# Side-chain requirements of a minibinder against a thioredoxin-like protein

The target, a thioredoxin-like fold domain-containing protein from Actinomycetes, has the sequence: MRITVLTVPDCPNAPLVQERIRAALAGRAAEVKAVEVRDAAEAARWGMTGSPTVLIDGIDPFAQAGMGPSVSCRIYRHAGGTADGAPSVENLRQALGTDGIPEAVETDC

The starting design, a helical minibinder of 79 residues, has the sequence: QSNLERLEEALAALEKGKIDWVELYEYFVTYVELEHADDFVKKVKRLAKKEPGSKDAALVVRDMEHHIKIMKRLYRESQ

A model of the two together, with the target as the first chain:
């Protein structure tokens, strides 16, 4: 599985999204790639609809209708009415398809 | 209706409780122009000081300031 994190230069939310991806992976093996997107043309090429955008195997699981390429900071709304600059750990876990079972546990047994 | 007038209406709506801070941010990224950005954010900061414990207000102010930095960088690169 490949996770691509698209951010603008000096995105204030980049550490938050990276921390939440690590938490959602919970030790699962994944390729995590960071890509810096500098302008609207690059945003369109990479599919960044605000910074940060998270792609899982090339697909933004949090995409919403009407979102277009953007270099603006993206705000994520969460259950319970809170908001901040990254998908919640719970929403990332759901998008990654984890049921709490590490990949290593499923080998050979 | 000018883009600044749309932003001022959104700010008034926030003060009246008709929209929340995240909605104000959405209006900001849609309508802001470089020539009024700094002055508008000063007004937003004054309102945010009335809610010093609001995480949403703090988030929006930070993201507005970052958006202005991006706008200024792109303007300089286009010169």
């Amino acid at each position: 599985m490949r996770i691509t994190v698209l951010t603008v230069p000096d995105c204030p939310n980049a550490p938050l999204v990276q921390e939440r991806i690590r938490a959602a992976l919970a030790g699962r093996a994944a390729e995590v790639k960071a890509v810096e997107v500098r302008d609207a043309a690059e945003a369109a090429r990479w599919g960044m609809t605000g910074s940060p955008t998270v792609l899982i195997d090339g697909i933004d699981p949090f995409a919403q209708a009407g979102m277009g390429p953007s270099v603006s900071c993206r705000i994520y709304r969460h259950a319970g009415g809170t908001a901040d600059g990254a998908p919640s750990v719970e929403n990332l876990r759901q998008a990654l398809g984890t049921d709490g079972i590490p990949e290593a546990v499923e080998t050979d047994c | 209706q000018s883009n600044l007038e749309r932003l001022e209406e959104a700010l008034a709506a926030l003060e009246k409780g008709k929209i929340d801070w995240v909605e104000l941010y959405e209006y900001f990224v849609t309508y802001v122009e470089l020539e009024h950005a700094d002055d508008f954010v000063k007004k937003v900061k004054r309102l945010a000081k009335k809610e010093p414990g609001s995480k949403d207000a703090a988030l929006v102010v930070r993201d507005m300031e970052h958006h202005i930095k991006i706008m200024k960088r792109l303007y300089r690169e286009s010169q």

The site on the target is formed mostly by loops. The stretch from Val8 to Pro12, with the helical Asn13 just beyond it, lies beside a second loop bearing Val71, Ser72, Cys73 and Ile75. Arg38 and Asp39 form one flank, and the strand residues Arg77, Ala83 and Asp84 form another. The binder meets this surface with helices 2 and 4 and the loop leading into helix 2.

All complexes here are computed models, so every binding outcome is a prediction rather than a measurement. Each mutant is built on the best design so far and compared with it.

## The flanks of the site and the binder's helices

The first mutant combines two binder mutations, Asp20 to Ala and Arg73 to Asp. In the starting design, Asp20 forms a salt bridge with target Arg77, while Arg73 on helix 4 hydrogen bonds to the backbone of target Arg38. The predicted effect is strongly negative, and the mutant cannot be placed reliably on the target. Alanine cannot form the salt bridge, and aspartate lacks both the reach and the hydrogen bond donors of arginine, so either mutation could be responsible. Neither is kept.

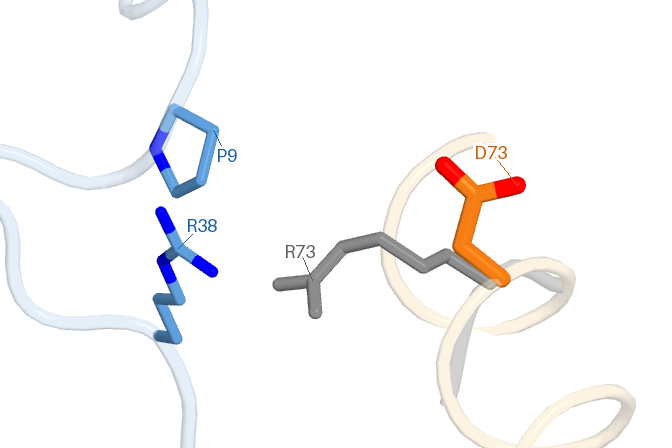
Binder Arg73 to Asp, with the mutant laid onto the earlier design's pose, showing the old side chain in gray, the new one in orange and target Pro9 and Arg38 in blue. In every panel, a dashed line is a polar contact in that particular model; the discussion ignores those that don't recur across predictions.

On binder helix 3, Lys49 to Ala replaces a residue that makes no lasting contact with the target. The predicted effect is neutral. Alanine is likewise out of contact, which probably explains the indifference, and the lysine stays.

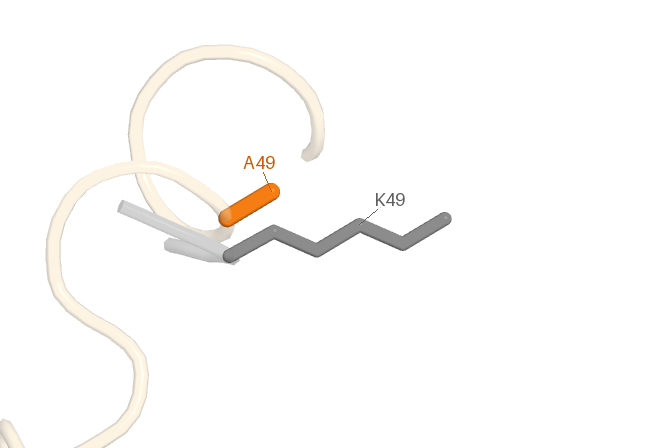
Binder Lys49 to Ala, with no target residue near enough to be drawn.

Leu59 to Ile and Asp63 to Glu are made together on binder helix 4, where Leu59 rests against target Ile75, Ala83 and Asp84, and Asp63 against target Cys73. The pair is expected to hurt badly, and no dependable binding arrangement emerges. Both exchanges preserve chemical character but alter shape: isoleucine branches closer to the backbone, and glutamate is longer by a methylene group. A closely fitted surface may not tolerate this, although the two effects cannot be separated.

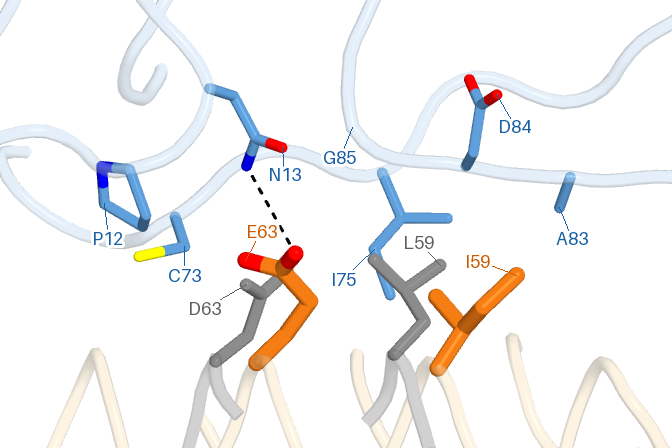
Binder Leu59 to Ile and Asp63 to Glu, with target residues including Cys73, Ile75, Ala83 and Asp84.

Binder Asp20, the salt bridge partner of target Arg77, is next changed to Asn on its own. Here the predicted effect is negative. Asparagine is nearly the same size as aspartate but is uncharged, and it holds no stable contact with the target. The charge therefore seems to be what ties this binder loop to the flank of the site.

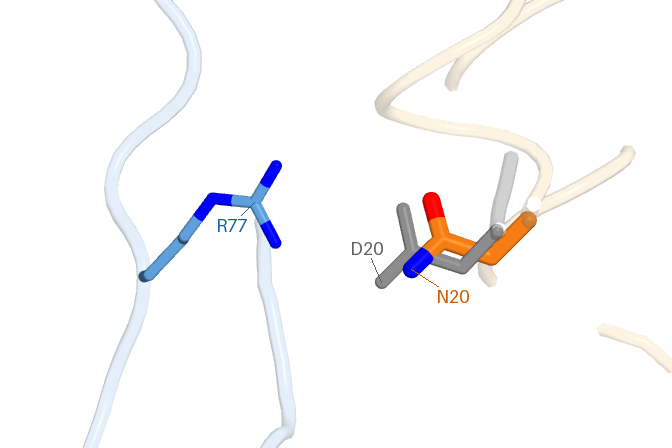
Binder Asp20 to Asn beside target Arg77.

## The loops around target Pro12 and Cys73

Tyr25 to Val alters a residue of binder helix 2 that lies against target Cys73 and Ile75 and hydrogen bonds to the Cys73 backbone. This mutation is expected to hurt severely. The model no longer settles on a trustworthy complex, plausibly because valine is too short to replace the ring and has no hydroxyl to offer the backbone.

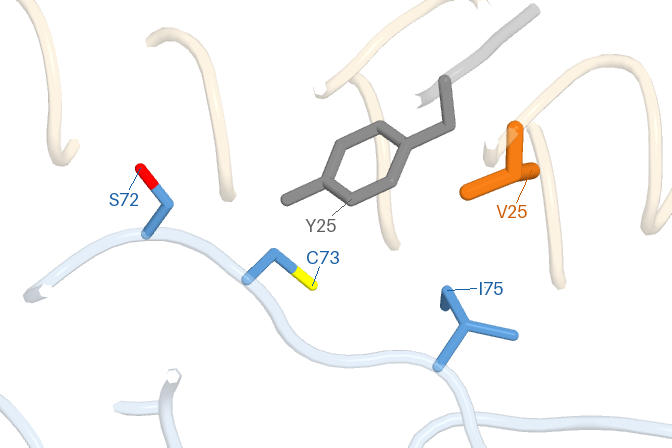
Binder Tyr25 to Val, with target Ser72, Cys73 and Ile75.

Arg62 on binder helix 4 leans on target Pro12 and hydrogen bonds to target Asn13. Changing Arg62 to Lys has a strongly negative predicted effect. The lysine makes no persistent contact, and farther along the helix, binder Arg73 loses its hydrogen bond to the backbone of target Arg38. Positive charge alone appears insufficient; the flat guanidinium group of arginine may be what allows packing and hydrogen bonding at once.

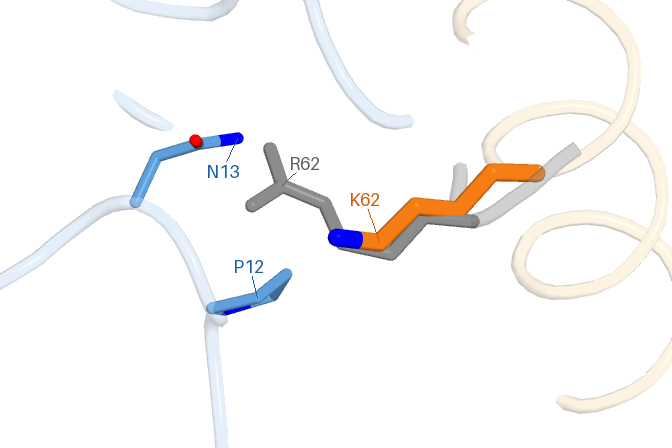
Binder Arg62 to Lys beside target Pro12 and Asn13.

Arg62 to Val puts a small hydrophobic residue in place of the same binder arginine, opposite target Pro12 and Asn13. It is expected to hurt, though less than lysine. Valine also fails to engage the target, consistent with a specific need for arginine, but the contacts at this position do not explain the milder penalty. The starting design remains the best design so far.

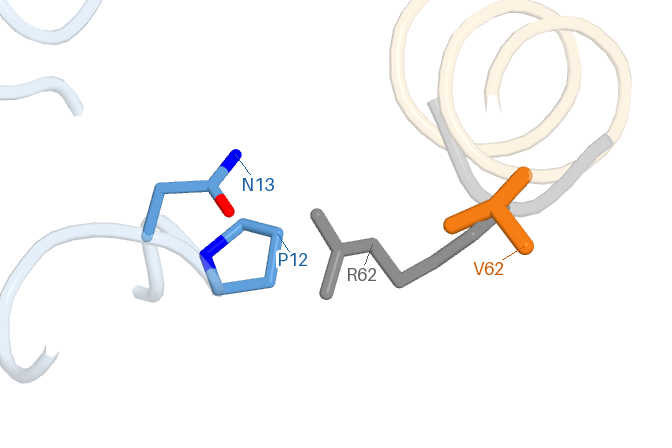
Binder Arg62 to Val beside target Pro12 and Asn13.

The next mutant pairs Thr30 to Lys on binder helix 2 with His66 to Phe on helix 4. Thr30 has no regular partner on the target, whereas His66 touches target Pro12 and Cys73 and hydrogen bonds to the backbone of target Asp10. The predicted effect is positive, and both mutations pass into the best design so far. Lys30 stays out of contact. Phe66 gives up the hydrogen bond but nestles among target Val8, Asp10, Cys11, Pro12 and Cys73. Broader packing in this largely nonpolar patch is a possible reason for the gain, but this mutant cannot assign it to either mutation.

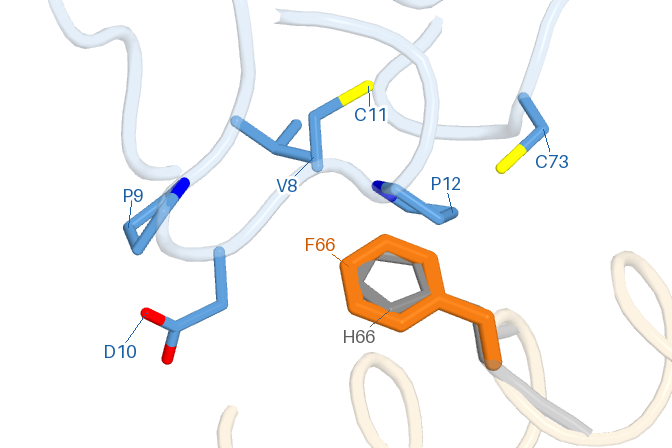
Binder His66 to Phe, with target Val8 through Pro12 and Cys73.

On this new background, Tyr25 to Met exchanges the binder ring that contacts target Cys73 and Ile75 for a flexible hydrophobic chain. A large negative effect is predicted. Methionine still reaches Ile75 but loses both the packing and the backbone hydrogen bond at Cys73. Binder His67 also loses its hydrogen bond to target Ser72, and binder Ile70 parts from target Val71. Together with the valine result, this suggests that the tyrosine helps seat the whole target loop against the binder.

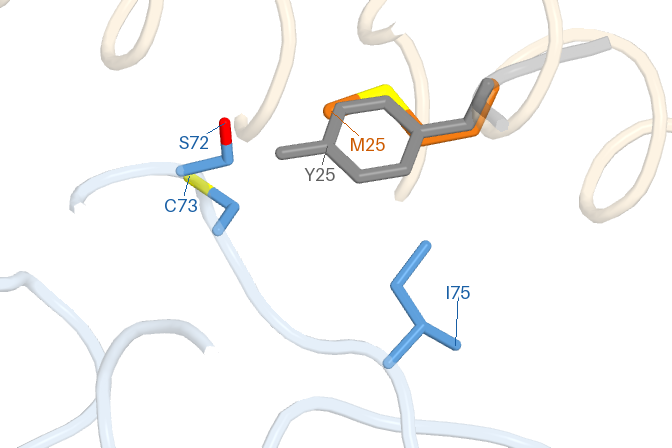
Binder Tyr25 to Met, with target Ser72, Cys73 and Ile75.

Phe66 to Tyr adds a hydroxyl to the binder ring that sits among target Val8, Asp10, Cys11, Pro12 and Cys73. The addition is expected to hurt greatly. Yet tyrosine retains most of the packing and hydrogen bonds to the backbone of target Pro9 and Asp10, while binder Ile70 gains contact with target Val8. These contacts do not account for the result. The hydroxyl may be costly to bury or may crowd the patch, and new hydrogen bonds in a model are no guarantee of a better design.

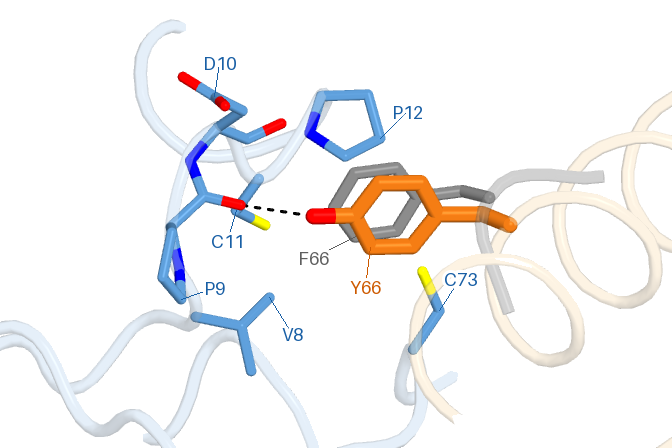
Binder Phe66 to Tyr, with target Val8 through Pro12 and Cys73.

## The contact face of binder helix 4

One helical turn farther on, Ile70 to Thr places a smaller, more polar residue where the binder touches target Val71. This mutation is expected to help and is carried forward. Threonine preserves the Val71 contact, while binder His67 loses its hydrogen bond to target Ser72, so the contacts offer no clear reason for the gain. Perhaps a smaller branched side chain fits more easily between the target loops.

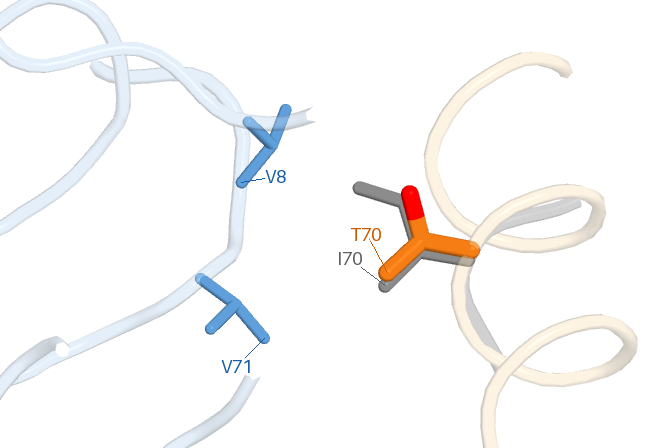
Binder Ile70 to Thr, with target Val8 and Val71.

Phe66 to Trp and Arg73 to Tyr are then introduced together. Binder Phe66 occupies the patch around target Pro12 and Cys73. Binder Arg73 at this stage lies against target Pro9 and hydrogen bonds to the backbone of target Arg38, close to that residue's own positive charge. The predicted effect is strongly negative, leaving no credible placement of the binder. Tryptophan may be too bulky, or tyrosine may fail to replace the backbone bond; any relief of charge repulsion apparently does not compensate.

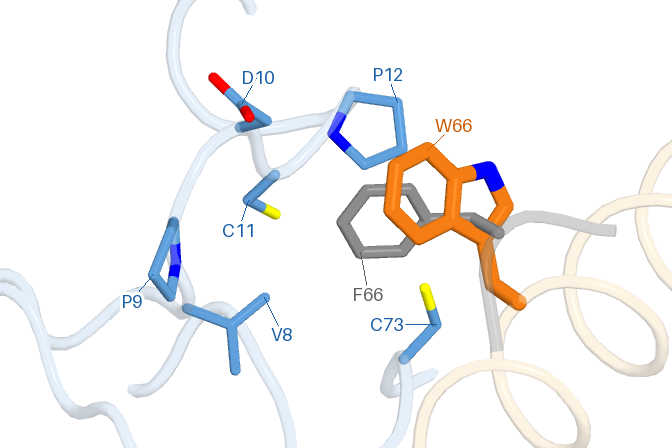
Binder Phe66 to Trp, with target Val8 through Pro12 and Cys73.

Near the binder's C terminus, Glu77 to Gln removes the charge from a residue that forms a salt bridge with target Arg38. Essentially no change is predicted, and Glu77 is retained. Glutamine has no lasting target contact, but binder Arg73 also ceases to sit near the like charge of Arg38. The lost attraction and lost repulsion may offset each other, or this peripheral salt bridge may simply contribute little.

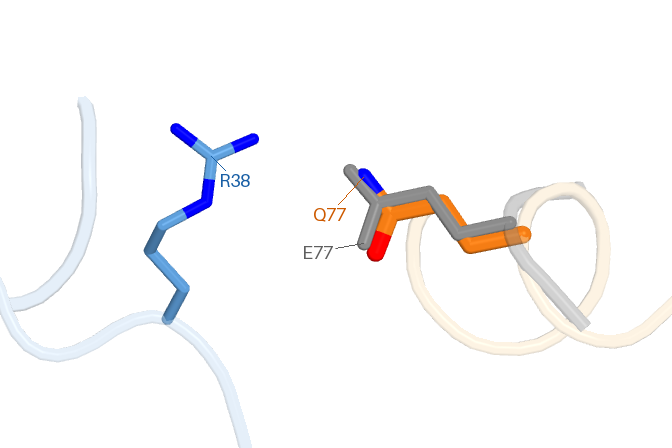
Binder Glu77 to Gln beside target Arg38.

Phe66 to His restores the binder's original residue in place of the ring contacting target Val8, Asp10, Cys11, Pro12 and Cys73, now with Lys30 and Thr70 present. The reversion is expected neither to help nor to hurt, so Phe66 stays. Histidine recovers the hydrogen bond to the Asp10 backbone and touches Asp10, Pro12 and Cys73. The polar bond seems to balance the wider packing of phenylalanine in this background, which cautions against crediting the earlier paired gain to Phe66 alone.

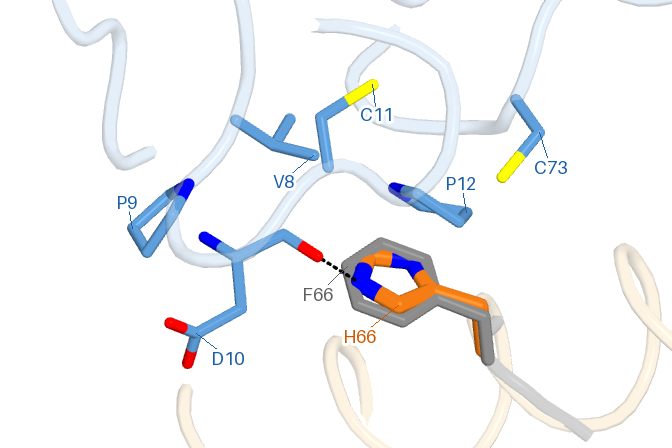
Binder Phe66 to His, with target Val8 through Pro12 and Cys73.

Phe66 to Arg replaces the same binder ring, between the target's Pro12 and Cys73 loops, with a long charged chain. Its predicted effect is sharply negative. Arginine keeps only the contacts with Pro12 and Cys73. In addition, binder Arg62 loses its hold on target Pro12 and Asn13, and binder Thr70 separates from target Val71. A flexible cation probably fits this patch poorly and unsettles its neighbors on the helix.

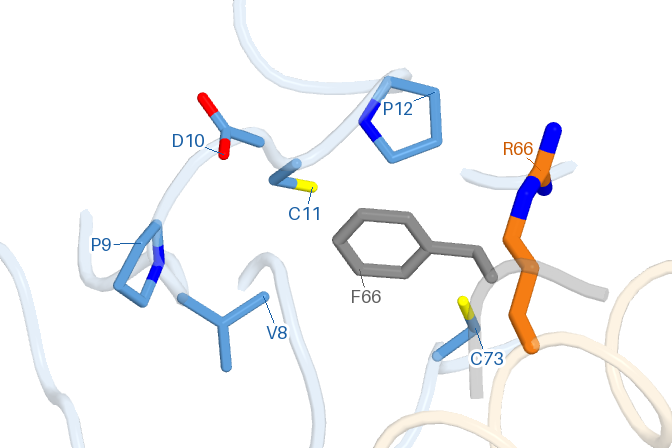
Binder Phe66 to Arg, with target Val8 through Pro12 and Cys73.

His67 to Asp changes a binder residue that now rests against target Ser72 without hydrogen bonding to it. The predicted effect is positive, and the mutation is kept. Aspartate maintains the Ser72 contact and adds a hydrogen bond to the backbone of target Cys73. A short carboxylate is well suited to accepting a bond from an exposed loop amide, which is the likely source of the gain.

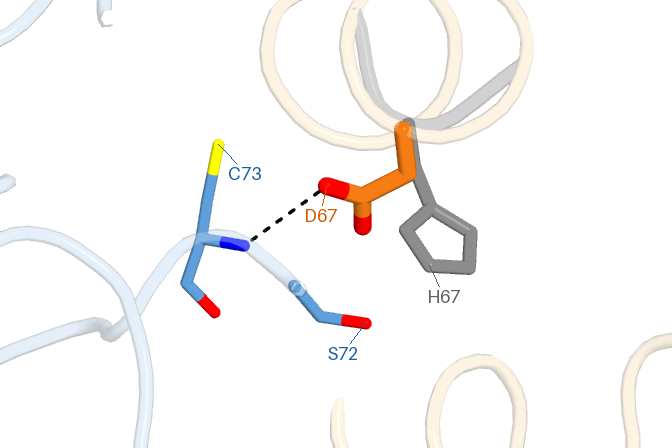
Binder His67 to Asp, with target Ser72 and Cys73.

## The interface as a whole

The best design overall carries Thr30 to Lys, His66 to Phe, His67 to Asp and Ile70 to Thr. Relative to the starting design, their combined predicted effect is strongly positive, and the interface is modeled with confidence.

Its sequence is: QSNLERLEEALAALEKGKIDWVELYEYFVKYVELEHADDFVKKVKRLAKKEPGSKDAALVVRDMEFDIKTMKRLYRESQ

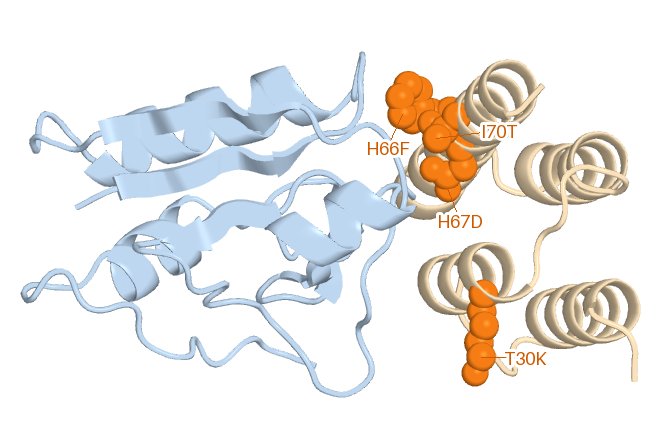
The whole final complex, with the target in pale blue, the binder in pale orange and the side chains that differ from the start as orange spheres.

The predictions favor a binder that packs closely against the target's loops and hydrogen bonds to their backbone. Binder Tyr25 and Asp67 both bond to the backbone of target Cys73, and neither valine nor methionine substitutes for the tyrosine. Binder position 62 calls for arginine against target Pro12 and Asn13, and position 20 for a negative charge facing target Arg77. At binder position 66, a compact ring, phenylalanine or histidine, is preferred, and at position 70 threonine is favored over isoleucine. Binder Val22, Val29 and Leu74 supply further packing but are untested, while the mutations at Lys49 and Glu77 make little difference.

The predictions argue against tyrosine or arginine at binder position 66, and against lysine or valine at 62. Tryptophan at 66, replacement of Arg73, and changes to Leu59 and Asp63 also warrant caution, although each is seen only in a double mutant. At the center of this site, even chemically conservative exchanges can carry a large predicted cost, so the length and shape of a side chain deserve as much attention as its charge or polarity.